Student: The target is a CSD domain-containing protein from Mesangiospermae: MSSRLTGKVRWFNDQKGYGFITPDDGSVELFVHQSEIQTNGFRSLAEGESVEYQIEIDNNGRSRAVSVTGPNGASVQGTKRDNDGGYEHGDLSNL

The starting design is an antibody Fv, numbered sequentially along each chain: VH: EVQLLESGGGLVQPGGSLRLSCAASGFTFNLGLDSWVRQAPGKGLEWVSSILIVSGTTYYADSVKGRFTISRDNSKNTLYLQMNSLRAEDTAVYYCARKLVVYDPDYEDLDVWGQGTTVTVSS VL: QAVLTQPASLSASPGASASLTCTLRSGISVGGYSIYWYQQKPGSPPQYLLRYNSDSDKQQGSGVPSRFSGSKDASANAGILLISGLQSEDEADYYCMIFQDSHEVFGGGTKLTVL

Here is the predicted structure of the unmutated complex.
């Protein structure tokens, strides 16, 4: 039902597990939590990488990016990581 | 300042159709949620339908699914509600509302309602 | 059961305080939701008052007096709208709302009478 949108990662903080996407259409920057990142490895996003996503409204009324992938549904680039596939605990579970 | 104005209400027989419009003026938001909320005479507020402004994703109350269609014309900054197969229980004042809550502290949240347009479904 | 329950009516004197409750049904917790509050006067559309999630995540609507404030009572599983220093113009219907499953869910509303 939802269309997929495109954008570029403005920044992403690996320790806090969240960041922002600049939509390609010039929309207001969009929050992304690490739990929405589609990858086989460590859930992170590299500054400037191209992404596709959908938007949902959370329980606090905020729009956020969900189901985040690289172009054409590919895995995101992410930052370089030594220990792929690990579970990440973040401060942002309440967002 | 964002202002919303609904139009298109009126008297219609059961089974009929109406199309509601909601014209927005002021700042155009690239992110946010547009909604239709109705209020039957003497009753409370009931959510009807919503559309995400950027993605075009739509949501409908169970009571209107398959009969109502929400849409936007972004070039005109106008929200629509196509109402088909109308029933007596659809009689209400229909409000449009625009909401925006962002993580950016430099943005002010938006929660603006129109004046409403009255739909009466009566045989 | 209704997702949000509000008492149908409440009365209070000018200058006093009114505490309006918005109780979430069992199975969901007030801690997981921002509680939105709206005022509606007869013949007028609803008007946004405020949103409350926590003391660090809340917002007052534009032009809404500071005597309107939000809070949560976790033991009652409820959002609270406090109106202090009641004035005659505060007589209105008050609705709470949460976002659930990406859409608005409203309470039934409370009619506040200022005697």
């Amino acid at each position: 039902m939802s269309s997929r949108l495109t954008g570029k990662v403005r920044w992403f903080n690996d320790q806090k597990g969240y960041g922002f996407i600049t939509p390609d259409d010039g929309s207001v920057e969009l929050f992304v939590h690490q739990s929405e990142i589609q990858t086989n490895g460590f859930r992170s996003l590299a500054e400037g990488e191209s992404v596709e996503y959908q938007i949902e409204i959370d329980n606090n009324g905020r729009s956020r990016a969900v189901s985040v992938t690289g172009p054409n549904g590919a895995s995101v680039q992410g930052t370089k990581r030594d220990n792929d596939g690990g579970y990440e605990h973040g401060d942002l579970s309440n967002l | 300042e964002v202002q919303l104005l609904e139009s298109g209400g009126g008297l219609v027989q059961p089974g009929g159709s109406l199309r509601l419009s909601c014209a927005a003026s002021g700042f155009t938001f690239n992110l946010g949620l547009d909604s239709w909320v109705r209020q039957a005479p003497g009753k409370g507020l009931e959510w009807v339908s919503s559309i995400l402004i950027v993605s075009g994703t739509t949501y409908y109350a169970d009571s209107v699914k398959g009969r109502f269609t929400i849409s936007r014309d972004n070039s005109k900054n106008t929200l629509y509600l196509q109402m088909n197969s109308l029933r007596a229980e659809d009689t209400a004042v229909y409000y449009c509302a625009r909401k925006l809550v962002v993580y950016d502290p430099d943005y002010e949240d938006l929660d603006v309602w129109g004046q409403g347009t009255t739909v009466t479904v009566s045989s | 059961q209704a997702v949000l329950t509000q008492p149908a009516s409440l009365s209070a004197s000018p200058g006093a305080s009114a505490s309006l409750t918005c109780t979430l049904r069992s199975g969901i917790s007030v801690g997981g939701y921002s509680i939105y509050w709206y005022q509606q006067k007869p013949g007028s559309p609803p008007q946004y008052l405020l949103r409350y999630n926590s003391d660090s995540d809340k917002q007052q609507g534009s032009g809404v007096p500071s005597r309107f404030s939000g809070s949560k009572d976790a033991s009652a599983n409820a959002g609270i709208l406090l109106i202090s220093g009641l004035q005659s113009e505060d007589e209105a219907d008050y609705y709470c709302m949460i976002f659930q499953d990406s859409h608005e869910v409203f309470g039934g509303g409370t009619k506040l009478t200022v005697l």

How does it sit?

Tutor: All structures and outcomes here come from comparing computed models, with nothing measured. The light chain holds the target's Asn59 and Asn60 loop, and light Asp57 forms a salt bridge with target Arg62. Heavy Leu52 lies against target Ile55 and Ile57, while heavy Tyr103 covers target Phe20, Phe31 and Arg62.

Student: Where does heavy K99R + light S34T stand relative to the start?

Tutor: Predicted ahead, so it becomes the running best. Heavy position 99 has no stable target contact either way. Light Thr34, in CDR-L1, keeps serine's hydrogen bonds to target Asn59 and Asn60, so the contacts leave the gain unexplained.

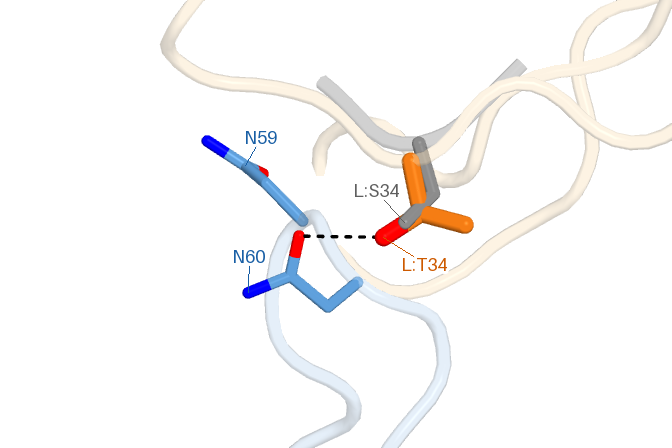
Light S34T by target Asn59 and Asn60, with the old side chain gray, the new orange and the target blue. Dashes in these pictures mark polar contacts in a single prediction; the text counts only contacts that most of the models share.

Student: Verdict on light Y36H + F99D + Q100L?

Tutor: Predicted to be very detrimental. Light His36 loses tyrosine's hydrogen bond to target Asn60, and light Leu100 loses a faint touch on target Asn59. In CDR-L3, Asp99 meets target Asn59 instead of covering Ile57 and Gly61, and light Ser102 loses its hydrogen bond. A carboxylate probably replaces that nonpolar packing poorly.

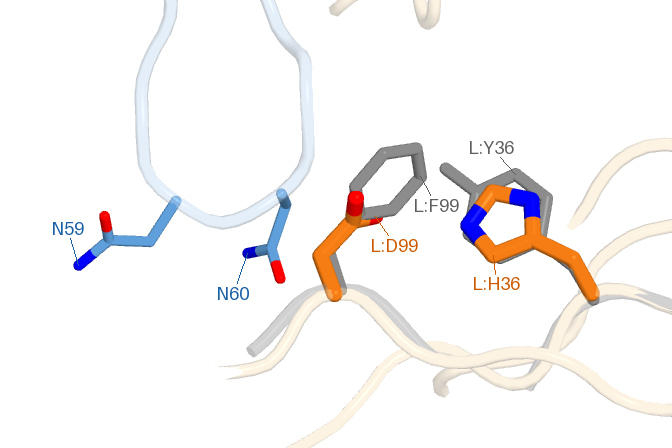
Light F99D and Y36H by target Asn59 and Asn60, with the old binder overlaid on the new pose.

Student: Is light T34S + S102I a stronger or weaker binder than the running best?

Tutor: Much weaker in prediction, with no reliable placement. Light Ser34 was tolerated at the start, so suspicion falls on light Ile102, which lacks a hydroxyl to bond with the backbone of target Ile57.

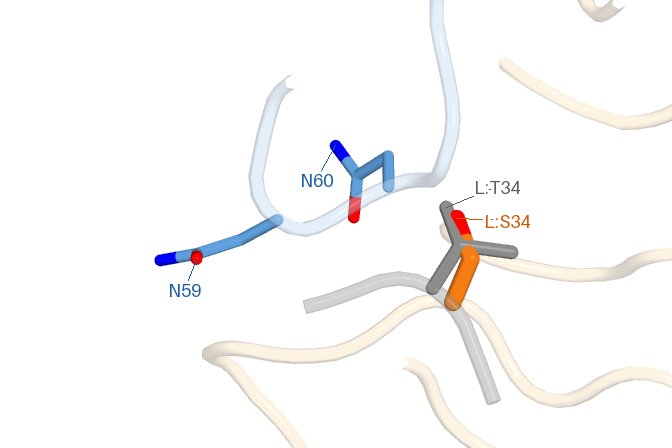
Light T34S with target Asn59 and Asn60.

Student: Is heavy V102P + D104S an improvement or a regression?

Tutor: Neither; it is predicted on par and isn't kept. In CDR-H3, proline gives up valine's packing on target Val28 and backbone hydrogen bond to Arg62. Heavy Val101 gains contact with target Gly61, perhaps compensating, while heavy position 104 stays unengaged.

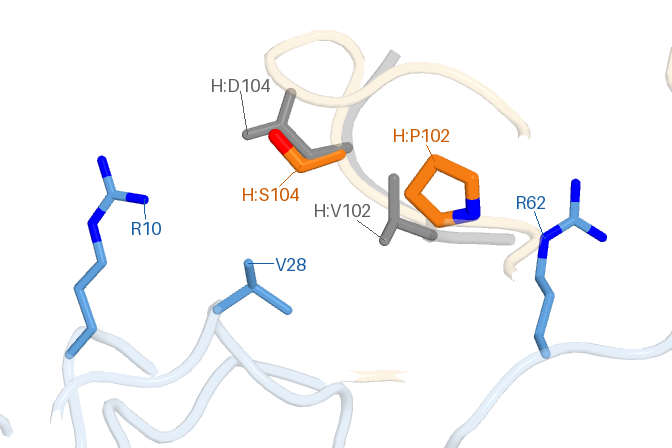
Heavy V102P and D104S with target Arg10, Val28 and Arg62.

Student: Where does heavy D104H + light T34S stand?

Tutor: Predicted behind the running best. Heavy His104 only grazes target Glu29, and light Ser34 loses a backbone hydrogen bond to target Asn60. Threonine's extra methyl may help steady CDR-L1.

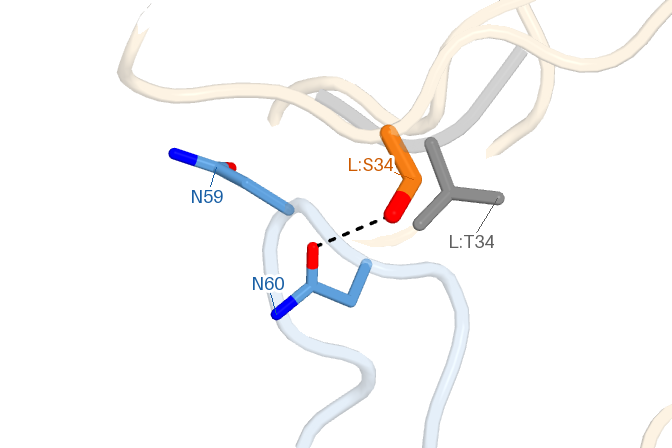
Light T34S beside target Asn59 and Asn60.

Student: Verdict on heavy S55Y + light F99T?

Tutor: Strongly detrimental, as modelled. In CDR-H2, Tyr55 bonds to target Ser2 and Gln54, where serine only brushed Ser3. But light Thr99 no longer covers target Ile57, and light Thr34 and heavy Val102 each lose a backbone hydrogen bond. Those losses apparently outweigh the new contacts.

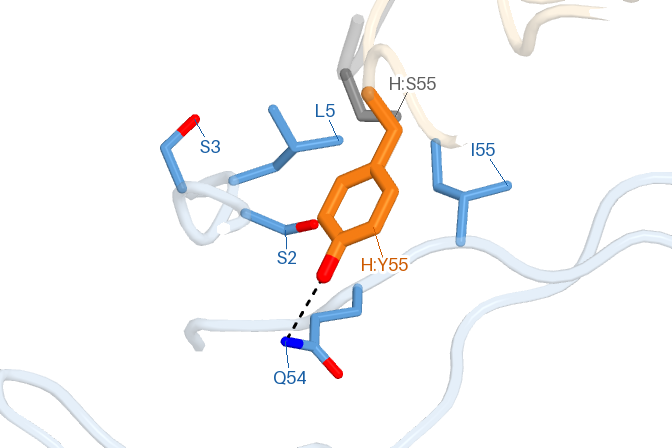
Heavy S55Y with target Ser2, Ser3, Leu5, Gln54 and Ile55.

Student: Is heavy S55R + Y103F stronger or weaker?

Tutor: Predicted far weaker, without a trustworthy pose. Phenylalanine lacks the hydroxyl that likely bonded to target Asp58, and arginine adds bulk and charge near target Ser3. Either could be responsible.

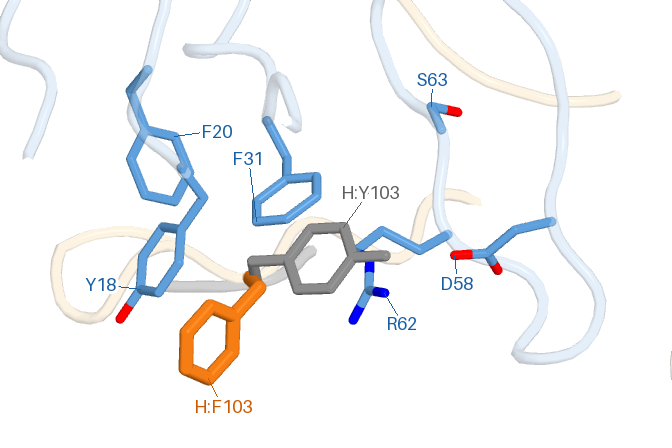
Heavy Y103F with target Phe20, Phe31, Asp58 and Arg62.

Student: Is heavy V102E + light D57Y + light F99N an improvement or a regression?

Tutor: A large predicted regression, with no dependable pose to inspect. The substitutions remove the nonpolar partners of target Val28 and Ile57 and the charge paired with target Arg62, so blame can't be divided.

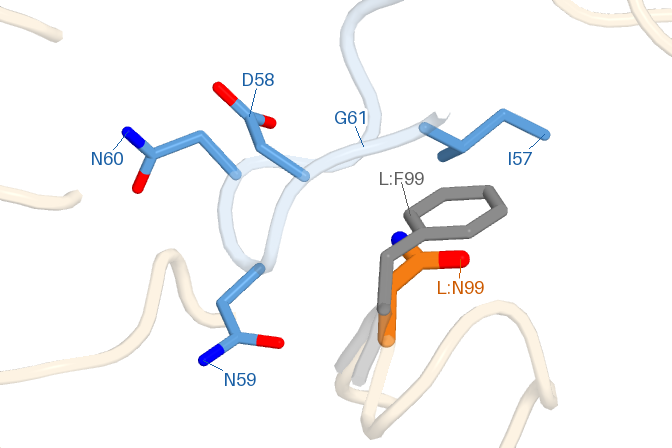
Light F99N with target Ile57 through Gly61.

Student: Where does heavy V101H + light N53Q stand?

Tutor: Behind, by prediction. Heavy His101 keeps valine's contact with target Arg62 and adds a backbone hydrogen bond to Ser63. Light position 53, in CDR-L2, still skims target Asn60, but light Thr34 loses its backbone bond to that residue, which may be the cost.

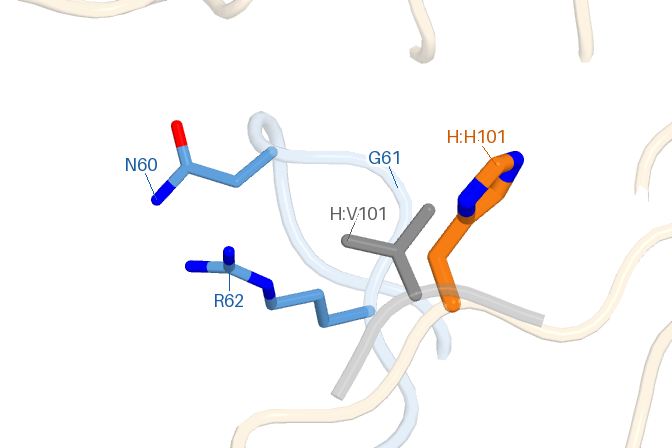
Heavy V101H with target Asn60, Gly61 and Arg62.

Student: Verdict on heavy T57D + D104S?

Tutor: Predicted beneficial, and both carry forward. Heavy Thr57, in CDR-H2, had no lasting contact in the running best. Aspartate rests against target Ser2 and Ser3, bonding to Ser3's backbone and side chain. A carboxylate suits those hydrogen-bond donors, making it the likelier contributor, since heavy Ser104 merely brushes target Phe20 and Glu29.

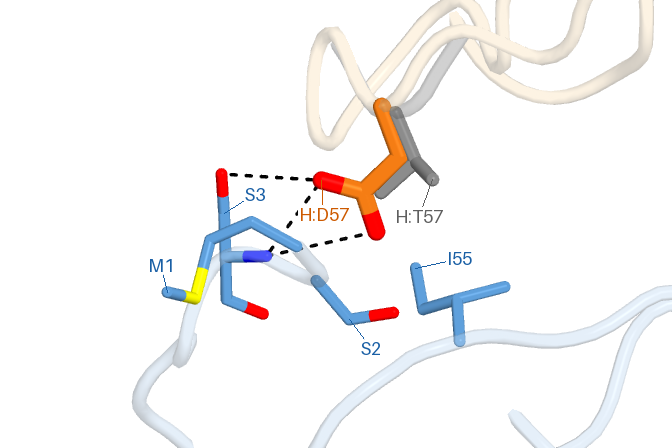
Heavy T57D with target Met1, Ser2, Ser3 and Ile55.

Student: Is heavy F29S + heavy D57T + light T34S stronger or weaker?

Tutor: Expected to be much weaker. In CDR-H1, the small Ser29 hardly reaches target Val28, which phenylalanine covered, and heavy Thr57 drops the bonds to target Ser3. Light Ser34 keeps its contacts, so the heavy substitutions look more costly.

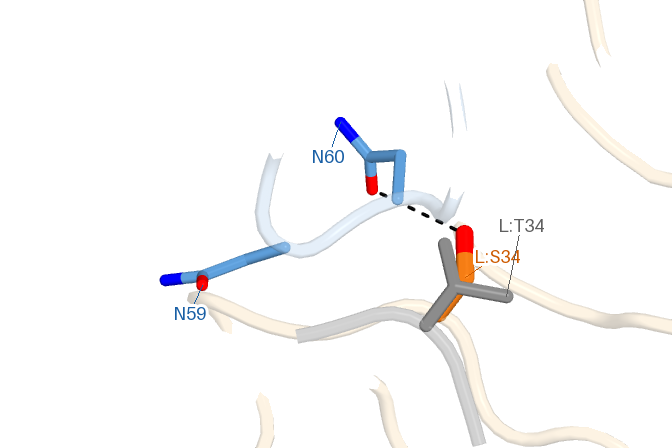
Light T34S near target Asn59 and Asn60.

Student: Is heavy D57T + S104H an improvement or a regression?

Tutor: A predicted regression. The bonds to target Ser3 vanish again, and heavy His104 offers only a glancing contact with target Glu29. This supports aspartate at heavy 57, though histidine may carry its own penalty.

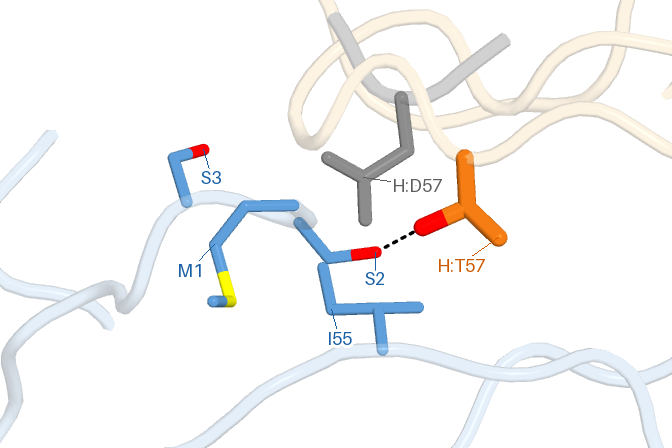
Heavy D57T with target Met1, Ser2, Ser3 and Ile55.

Student: Where does heavy G32S + I53T + Y103N stand?

Tutor: Predicted ahead, and it becomes the running best. Heavy positions 32 and 53 make no firm contact before or after. Heavy Asn103 gives up target Phe20 and Asp58, keeps Phe31 and Arg62, and bonds to Ser63's backbone. Heavy Val101 trades target Arg62 for Ile57 and also bonds to Ser63. The smaller amide may let CDR-H3 settle against that strand, although no substitution is isolated.

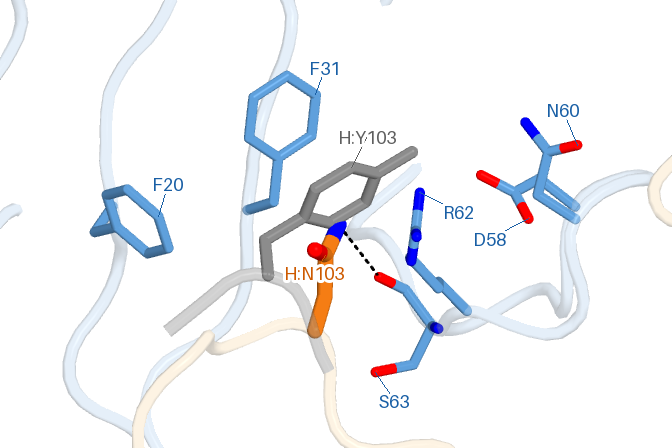
Heavy Y103N with target Phe20, Phe31, Asp58, Arg62 and Ser63.

Student: Verdict on heavy D57T + heavy N103Y + light T34S?

Tutor: Detrimental in the models. Heavy Tyr103 regains target Phe20 but loses the bond to Ser63, heavy Thr57 lets go of target Ser3, and light Ser34 keeps its contacts. Extra aromatic packing seemingly doesn't repay the lost hydrogen bonds.

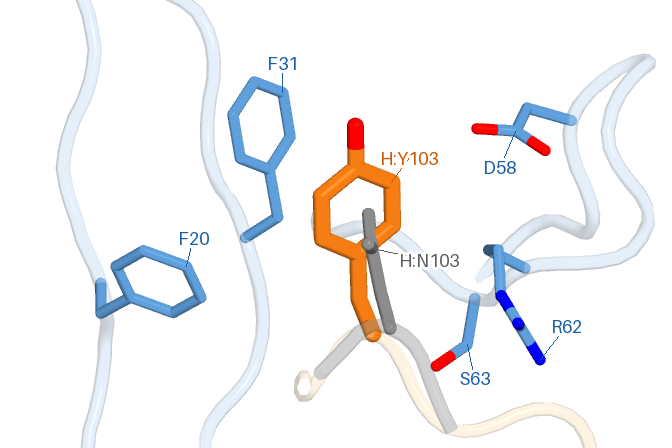
Heavy N103Y with target Phe20, Phe31, Asp58, Arg62 and Ser63.

Student: Is heavy L31D + light Y33Q stronger or weaker?

Tutor: Far weaker, as predicted. In CDR-H1, leucine's packing on target Ser63 gives way to faint contacts, including one with Glu29, which may repel aspartate. Light Gln33 loses tyrosine's contact with target Asn59, and neighbouring light Thr34 loses a bond to target Asn60.

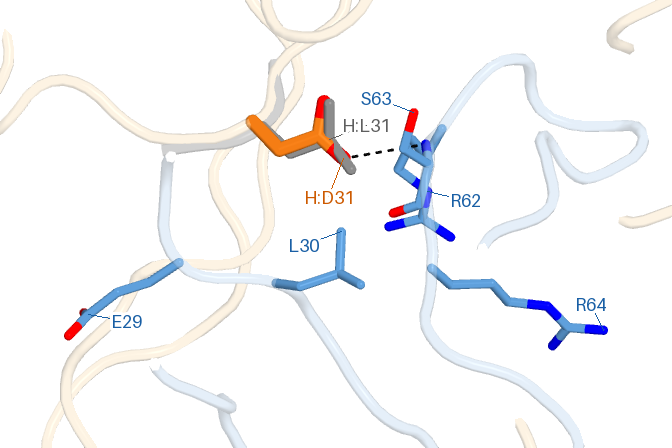
Heavy L31D by target Glu29, Leu30 and Ser63, with the old binder overlaid on the new pose.

Student: Is heavy V102H + light Y33L an improvement or a regression?

Tutor: A large predicted regression, and the binder shifts. Heavy His102 leaves target Val28 and just grazes Trp11 and Phe20, while light Leu33 meets target Gln15 instead of Asn59. The original valine and tyrosine probably help hold the binder in register.

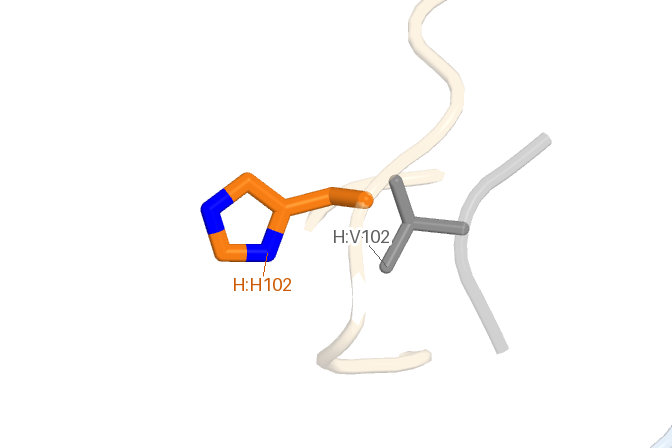
Heavy V102H, with the old binder overlaid on the new pose.

Student: Which design is best overall?

Tutor: The one carrying heavy G32S + I53T + T57D + K99R + Y103N + D104S and light S34T. It is predicted to bind far better than the start, with a confidently modelled interface: VH: EVQLLESGGGLVQPGGSLRLSCAASGFTFNLSLDSWVRQAPGKGLEWVSSILTVSGDTYYADSVKGRFTISRDNSKNTLYLQMNSLRAEDTAVYYCARRLVVNSPDYEDLDVWGQGTTVTVSS VL: QAVLTQPASLSASPGASASLTCTLRSGISVGGYTIYWYQQKPGSPPQYLLRYNSDSDKQQGSGVPSRFSGSKDASANAGILLISGLQSEDEADYYCMIFQDSHEVFGGGTKLTVL

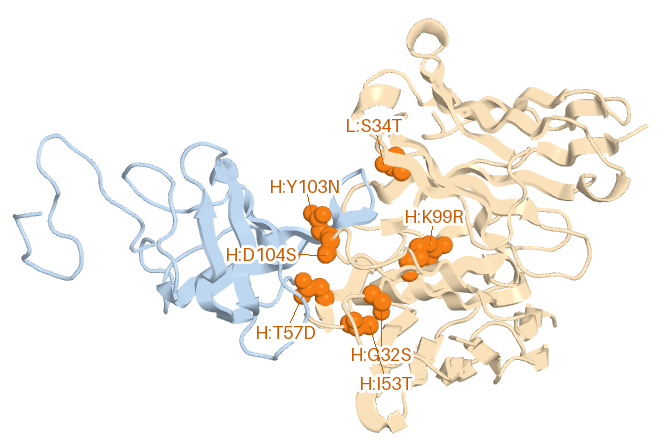
The final complex, with the target pale blue, the binder pale orange and side chains changed from the start as orange spheres.

Student: What does this target want from a binder?

Tutor: The predictions favor a close hold on target Ile57 through Ser63. On the light chain, that means aromatic packing from Tyr33 and Phe99, hydrogen bonds from Thr34, Tyr36 and Ser102, and Asp57 opposite target Arg62. On the heavy chain, they favor nonpolar Leu31, Leu52, Val101 and Val102, a compact amide at 103 for target Ser63, and a carboxylate at 57 for target Ser3.

They disfavor polar replacements for light Phe99, losing light Tyr33's ring, and charge or bulk where heavy Val102 meets target Val28. Because the substitutions came in groups, each preference for a single position remains an inference.